Designing a minibinder against a DUF960 domain-containing protein

How can a small protein cover a greasy patch without burying the nearby charges unpaired? That is the problem posed by the target, a DUF960 domain-containing protein from Bacillota, where a leucine-bearing helix lies beside a strand amid lysines and glutamates.

Target sequence: MFQNKGQRYVTKGVMDSLSVELQALCWNLIDQNVQKQLPLDYLQIFEFSTEKGNQKLVHRQEEPEERKEYLISPKLRLKSVSQKIWAIDSGEYQTMLLPGEY

Starting binder, 73 residues: SLEEFLEFFRRLNVVLIFLKSTGGFLLAVDMTKIKDEEEAKRRLEEAEEYVEKHPEMPPEMRRNGGDYIISPN

The two are predicted to dock like this:
């Protein structure tokens, strides 16, 4: 899953709602798991939220069930984001999209 | 040195991403091993300060950059 990095796409919905820095973070988190040879679900879920003024991210998958939490620096000129983002491996290509775009 | 730079972030359990097209960077701390939000904030502040003290390092880490292809959904 997710090994073909040369065929990655991002929808306009994601481009309009998630900064390229946060997109890069999402891809990097997937790529770290690939490098560690961890079993990956075809669907990678990223949940951005703001809690007490802090930008948080939950990276999870359903099968096998995995969940990791991250605190993101708010001082990177990034505006706060509360957004669900999906990354889907379709075999020959990978797409980052909003859940409603599936 | 690049090795010392990378080891700094590894020790803090902080992810650093450089974005070649904007010259920006992003920092995120993995909360899996660090349950204390105040400690996580302190690590992010320390990491941000370290990156700002080493402005020469980003060019080395960006040499393999490629652009993502944007497609309509």
């Amino acid at each position: 899953m997710f090994q073909n990095k040369g065929q990655r796409y991002v929808t306009k919905g994601v481009m309009d709602s998630l900064s390229v820095e946060l997109q890069a973070l999402c891809w990097n988190l997937i790529d770290q798991n690939v490098q560690k040879q961890l079993p990956l679900d075809y669907l990678q879920i990223f949940e951005f939220s703001t809690e007490k003024g802090n930008q948080k991210l939950v990276h999870r998958q359903e099968e096998p069930e995995e969940r990791k939490e991250y605190l993101i620096s708010p001082k990177l000129r990034l505006k706060s984001v509360s957004q669900k983002i999906w990354a889907i491996d379709s075999g020959e290509y990978q797409t980052m999209l909003l859940p409603g775009e599936y | 040195s690049l090795e010392e730079f990378l080891e700094f972030f590894r020790r803090l359990n902080v992810v650093l991403i450089f974005l070649k097209s904007t010259g920006g960077f992003l920092l995120a701390v993995d909360m899996t091993k660090i349950k204390d939000e105040e400690e996580a904030k302190r690590r992010l502040e320390e990491a941000e300060e370290y990156v700002e003290k080493h402005p020469e390092m980003p060019p080395e880490m960006r040499r393999n950059g490629g652009d993502y292809i944007i497609s309509p959904n």

Every verdict on binding comes from a predicted interface, so structures and outcomes alike are computed, not measured. Each step makes substitutions in the best design so far, and only improvements are carried forward.

1. Lys41, in the binder's second helix, just grazes the target's Asn54 and Leu71. Which way does predicted affinity move with K41E? Nowhere; it stays put. Glu41 hydrogen-bonds to Asn54, and binder Glu48 gains a salt bridge with target Lys75, but these links may offer little more than water does.

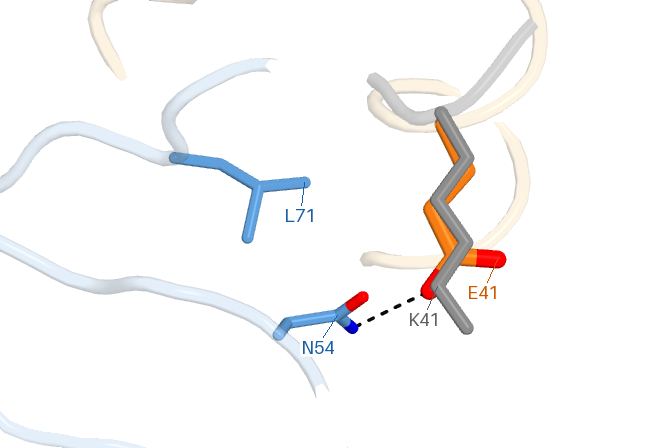
K41E beside target Asn54 and Leu71, with the old side chain gray, the new one orange and target residues blue. Each close-up shows one of several predicted models, with close polar atoms joined by dashes; the text counts only contacts that most of the models share.

2. Val29, in the binder's second strand, shares a backbone hydrogen bond with target Leu71, while the binder's loop residue Tyr68 has no lasting contact. What does V29W+Y68K do to predicted binding? It weakens it greatly, leaving no reliable placement for the binder. Tryptophan may crowd the paired strands, though either substitution could be responsible.

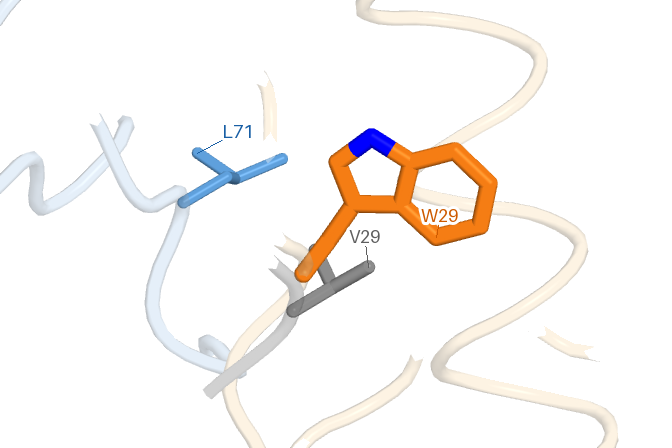
V29W with target Leu71.

3. In the same binder strand, Leu26 rests against target Glu21, Leu25 and Leu76, and Asp30 against target Tyr70. Is L26P+D30R a predicted improvement? No, it is a large setback, and the bound arrangement becomes uncertain. Proline could distort the strand, or arginine could repel target Lys68.

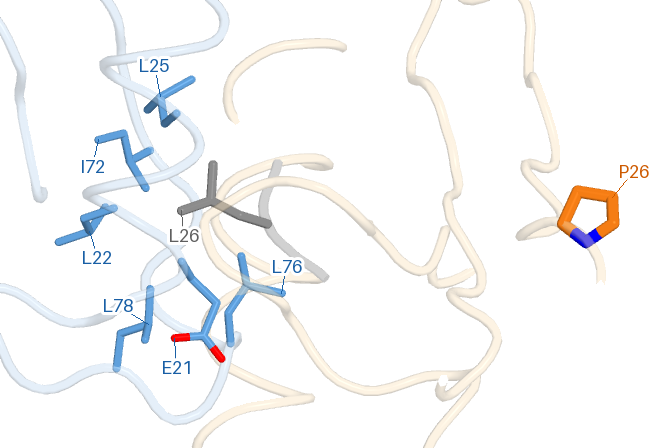
L26P overlaid on the earlier design's pose, with target Glu21, Leu22, Leu25, Ile72 and Leu76.

4. Ile17, in the binder's first strand, touches Leu25 and Asn28 on the target helix. Is I17V harmful or helpful to the modelled complex? Helpful, and it is kept. Val17 retains the Leu25 contact, and binder Glu48 gains a salt bridge with target Lys75. A smaller, still nonpolar side chain may settle more easily against the helix.

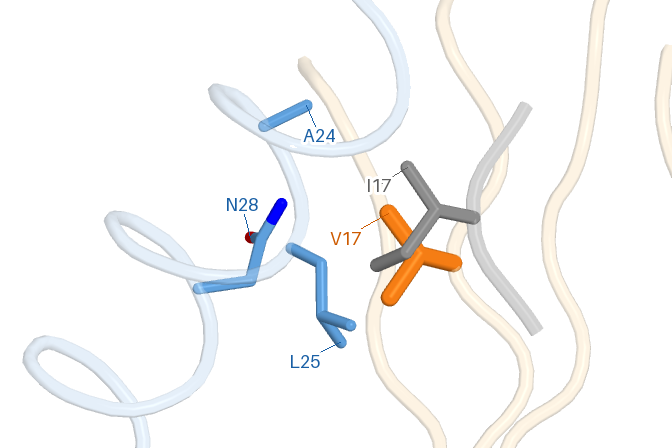
I17V with target Ala24, Leu25 and Asn28.

5. Binder Leu26 now meets target Glu21 and Leu22, while binder Asp30 touches target Tyr70 and forms a salt bridge with Lys68. Where does predicted affinity go with L26V+D30L? Sharply downward, with no dependable binding geometry. Shorter reach at position 26 and the lost charge at 30 are both plausible causes.

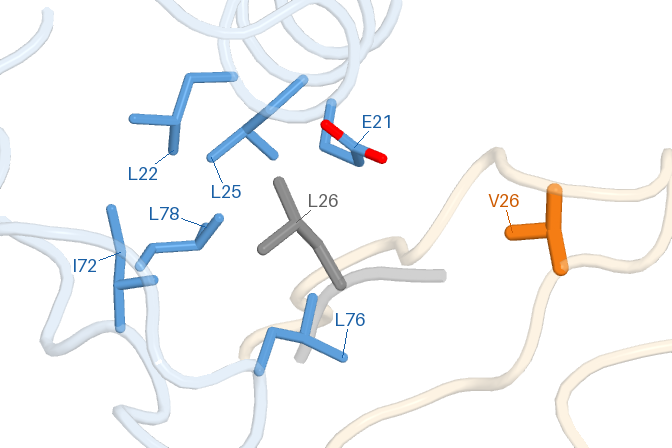
L26V overlaid on the earlier design's pose, with target Glu21, Leu22, Leu25, Ile72 and Leu76.

6. The binder's Tyr68 still has no steady partner on the target. What does Y68F do to computed binding? Nothing notable. Phe68 finds no partner either, so the missing hydroxyl seems unimportant here. Elsewhere, binder Leu26 gains contact with target Ile72, and binder Leu19 loses target Val20.

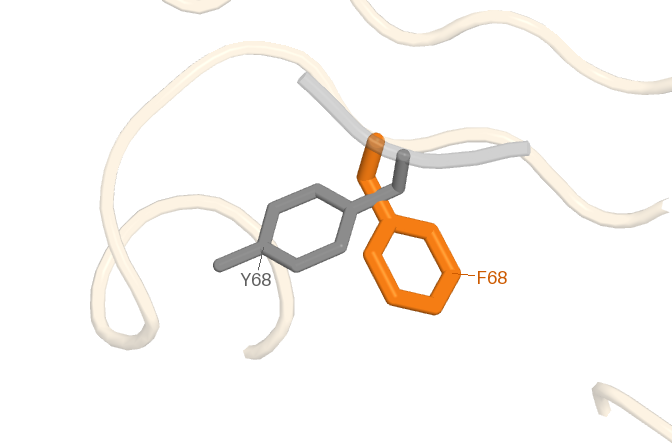
Y68F, with no target residue near enough to draw.

7. Leu44, in the binder's second helix, lies against target Leu71 and Ser73. Is L44W expected to beat the best design so far? No, it falls far behind. Trp44 also reaches target Ile72 and Pro74, but binder Val29 stops nestling against Leu71. The large ring probably gains its contacts at the expense of the neighboring strand's fit.

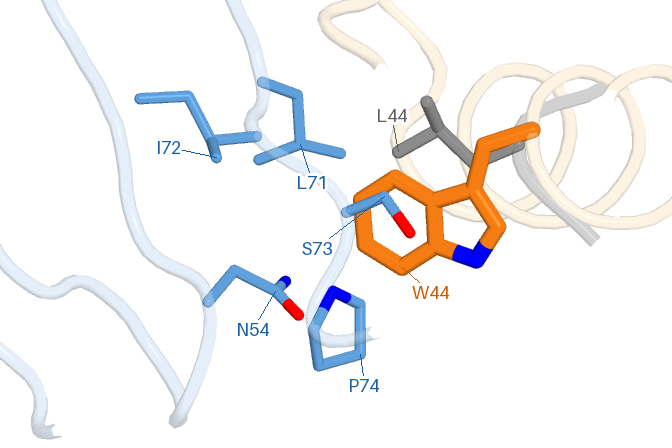
L44W with target Asn54, Leu71, Ile72, Ser73 and Pro74.

8. In that binder helix, Ala40 brushes target Leu71, and Glu48 leans on target Lys75 in a salt bridge. Is A40L+E48Q harmful or helpful? Neither; the prediction is roughly neutral. Leu40 still only brushes Leu71, and Gln48 trades the bridge for a faint touch on target Ser73. That bridge appears dispensable, unless the two substitutions offset each other.

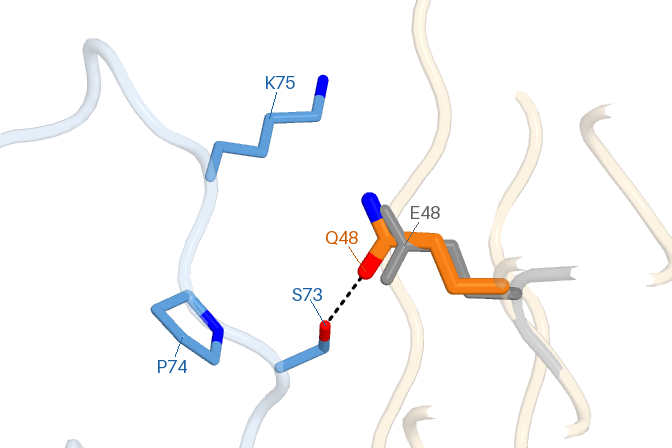
E48Q with target Ser73, Pro74 and Lys75.

9. Met31, in the loop after the binder's second strand, contacts target Glu69, Tyr70 and Leu71 and shares a backbone hydrogen bond with Glu69. Which way does predicted affinity move with M31E? Upward, and the substitution is kept. Glu31 preserves those contacts and adds a salt bridge with target Lys56, which may outweigh repulsion from Glu69. Binder Thr32 may help too, as it now touches target Lys68 and bonds to the Glu69 backbone. Binder Glu48 loses its salt bridge.

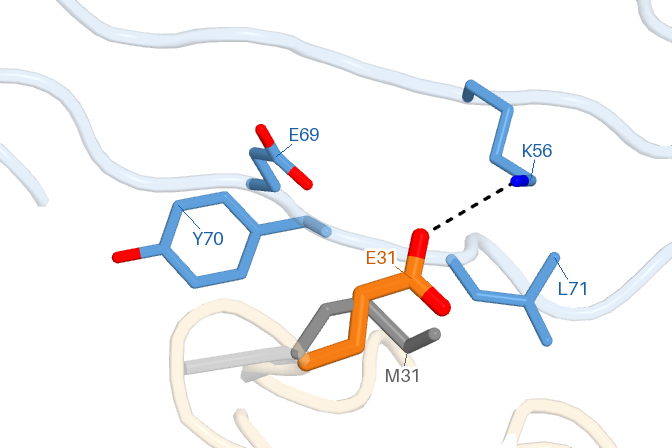
M31E with target Lys56, Glu69, Tyr70 and Leu71.

10. Binder Leu26 now sits among target Glu21, Leu22 and Ile72. What does L26Y do to modelled binding? It weakens it. Tyr26 keeps Glu21 and reaches target Leu76 but gives up Leu22 and Ile72, suggesting that a long, polar-tipped ring fits this patch less well.

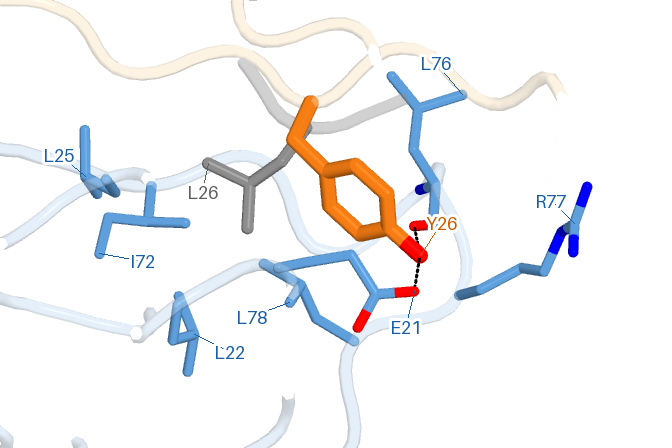
L26Y with target Glu21, Leu22, Leu25, Ile72 and Leu76.

11. Binder Val29 holds target Leu71 through both packing and a backbone hydrogen bond. Is V29E a predicted improvement? No, it is much worse. The hydrogen bond survives, but the packing disappears, as does binder Ala28's contact with target Ile72. A charge is probably costly beside this leucine, even with the backbones still paired.

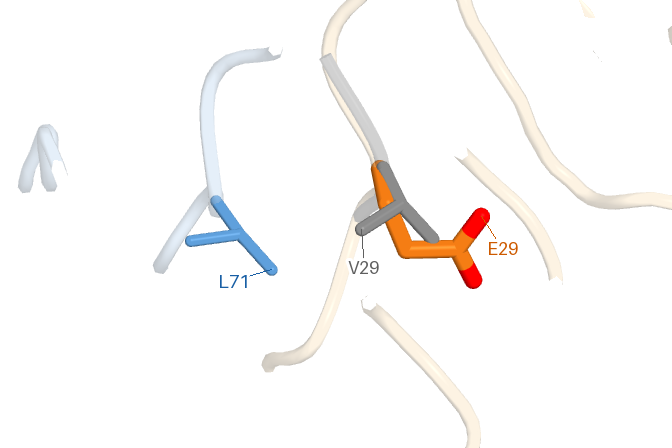
V29E with target Leu71.

12. Binder Val17 rests on target Leu25. Is V17K harmful or helpful to the computed complex? Very harmful. Lys17 touches target Asn28 instead and the binder shifts, parting its Leu26 from target Ile72 and its Glu31 from target Tyr70. The long, charged side chain likely removes a nonpolar anchor.

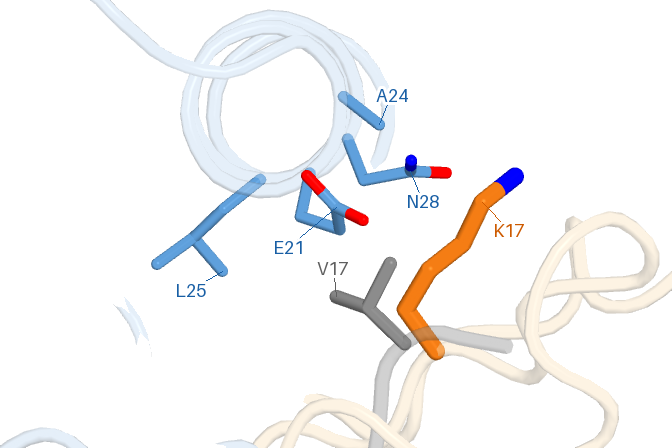
V17K with target Glu21, Ala24, Leu25 and Asn28.

13. Ala28, in the binder's second strand, touches target Tyr70 and Ile72, while binder Glu31 pairs with target Lys56 and lies along Glu69 to Leu71. Where does expected affinity go with A28L+E31V? It stays about level. Leu28 adds target Leu25, which binder Val17 loses. Val31 keeps the backbone bond but loses Lys56 and Leu71. Gains and losses may cancel, so the salt bridge does not look essential.

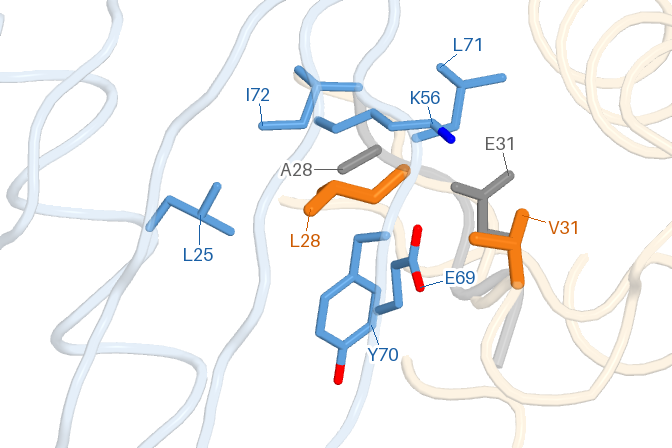
A28L+E31V with target Leu25, Lys56, Glu69, Tyr70, Leu71 and Ile72.

14. Binder Asp30 pairs with target Lys68 and lies against Tyr70. What does D30V do to predicted binding? It weakens it severely. Val30 still touches Tyr70, but the salt bridge is gone and binder Thr32 also loses Lys68. Valine generally suits strands, so the missing negative charge is the likely cause.

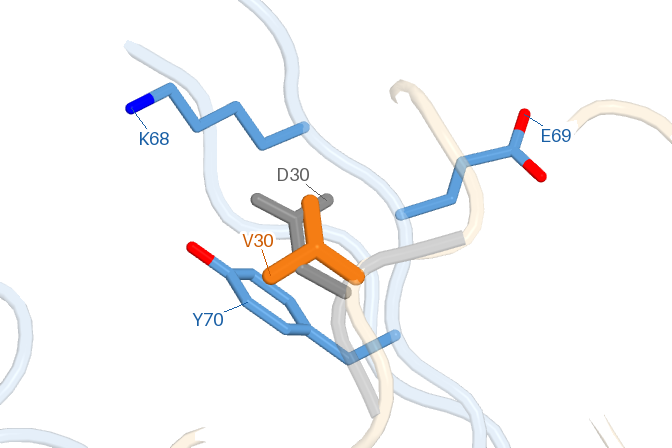
D30V with target Lys68, Glu69 and Tyr70.

15. Binder Leu44 still lies against target Leu71 and Ser73. Is L44F predicted to improve on the best design so far? No, it is a long way backward. Like tryptophan, Phe44 adds target Ile72 and Pro74 while binder Val29 loses its packing against Leu71. The repeated pattern suggests that aromatic rings are too bulky here.

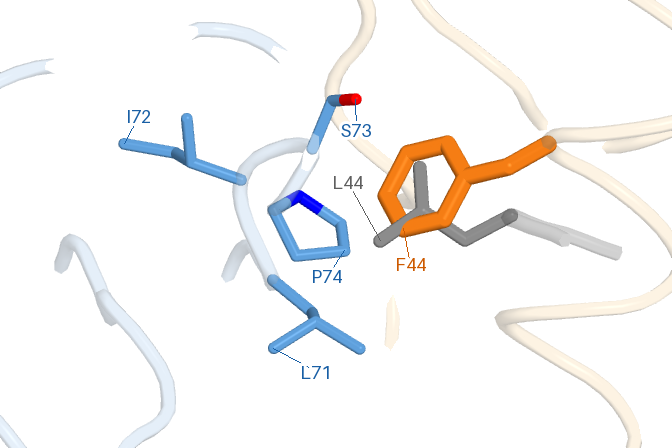
L44F with target Leu71, Ile72, Ser73 and Pro74.

16. Neither Leu16, in the binder's first strand, nor its loop residue Tyr68 has a consistent target contact. Is L16P+Y68F harmful or helpful to the modelled complex? Helpful, and both are kept. Pro16 grazes target Asn28, and the Phe68 backbone hydrogen-bonds to that same residue. Binder Val15 and Val17 gain target Leu29 and Ala24, respectively, while binder Leu26 loses target Ile72. Since Y68F alone is neutral in step 6, proline may be reshaping the strand, but it is never tested alone and the pair shares the credit.

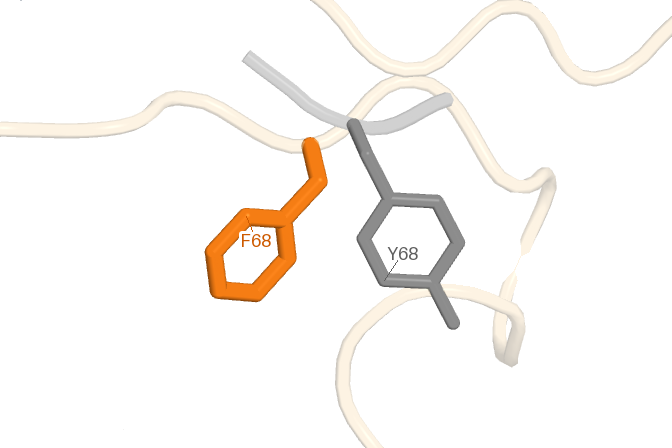
Y68F, with no target residue within drawing range.

The best design overall carries L16P+I17V+M31E+Y68F and is predicted to bind far better than the starting binder.

Final sequence: SLEEFLEFFRRLNVVPVFLKSTGGFLLAVDETKIKDEEEAKRRLEEAEEYVEKHPEMPPEMRRNGGDFIISPN

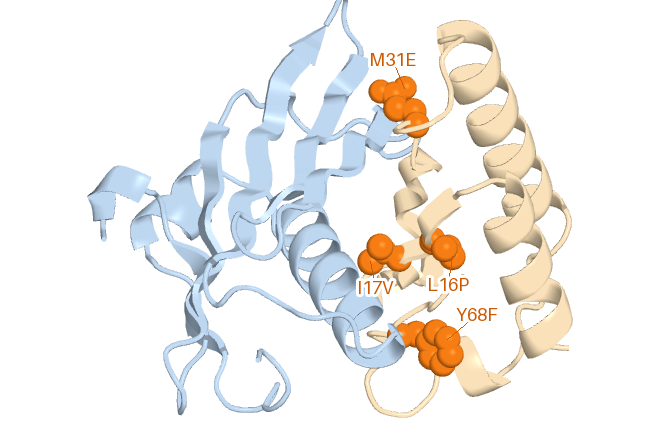
The final complex, with the target pale blue, the binder pale orange and side chains that differ from the start as orange spheres.

What does this target want from a binder? The predictions favor backbone pairing along its strand, with binder Leu27 bonded to target Ser73, Val29 to target Leu71, and Glu31 and Thr32 to target Glu69. Around that pairing they favor modest aliphatic side chains on the binder: valine at 17 and leucine at 26 against the target helix, and valine at 29 and leucine at 44 against target Leu71. Binder Pro16 and Phe68 are favored together near target Asn28.

Among the binder's charges, the predictions most clearly favor Asp30 opposite target Lys68. Glu31 opposite target Lys56 is useful but seems replaceable, while the charges at binder positions 41 and 48 appear to matter little. The predictions argue against lysine at 17, glutamate at 29, aromatic rings at 26 or 44, and losing the acid at 30.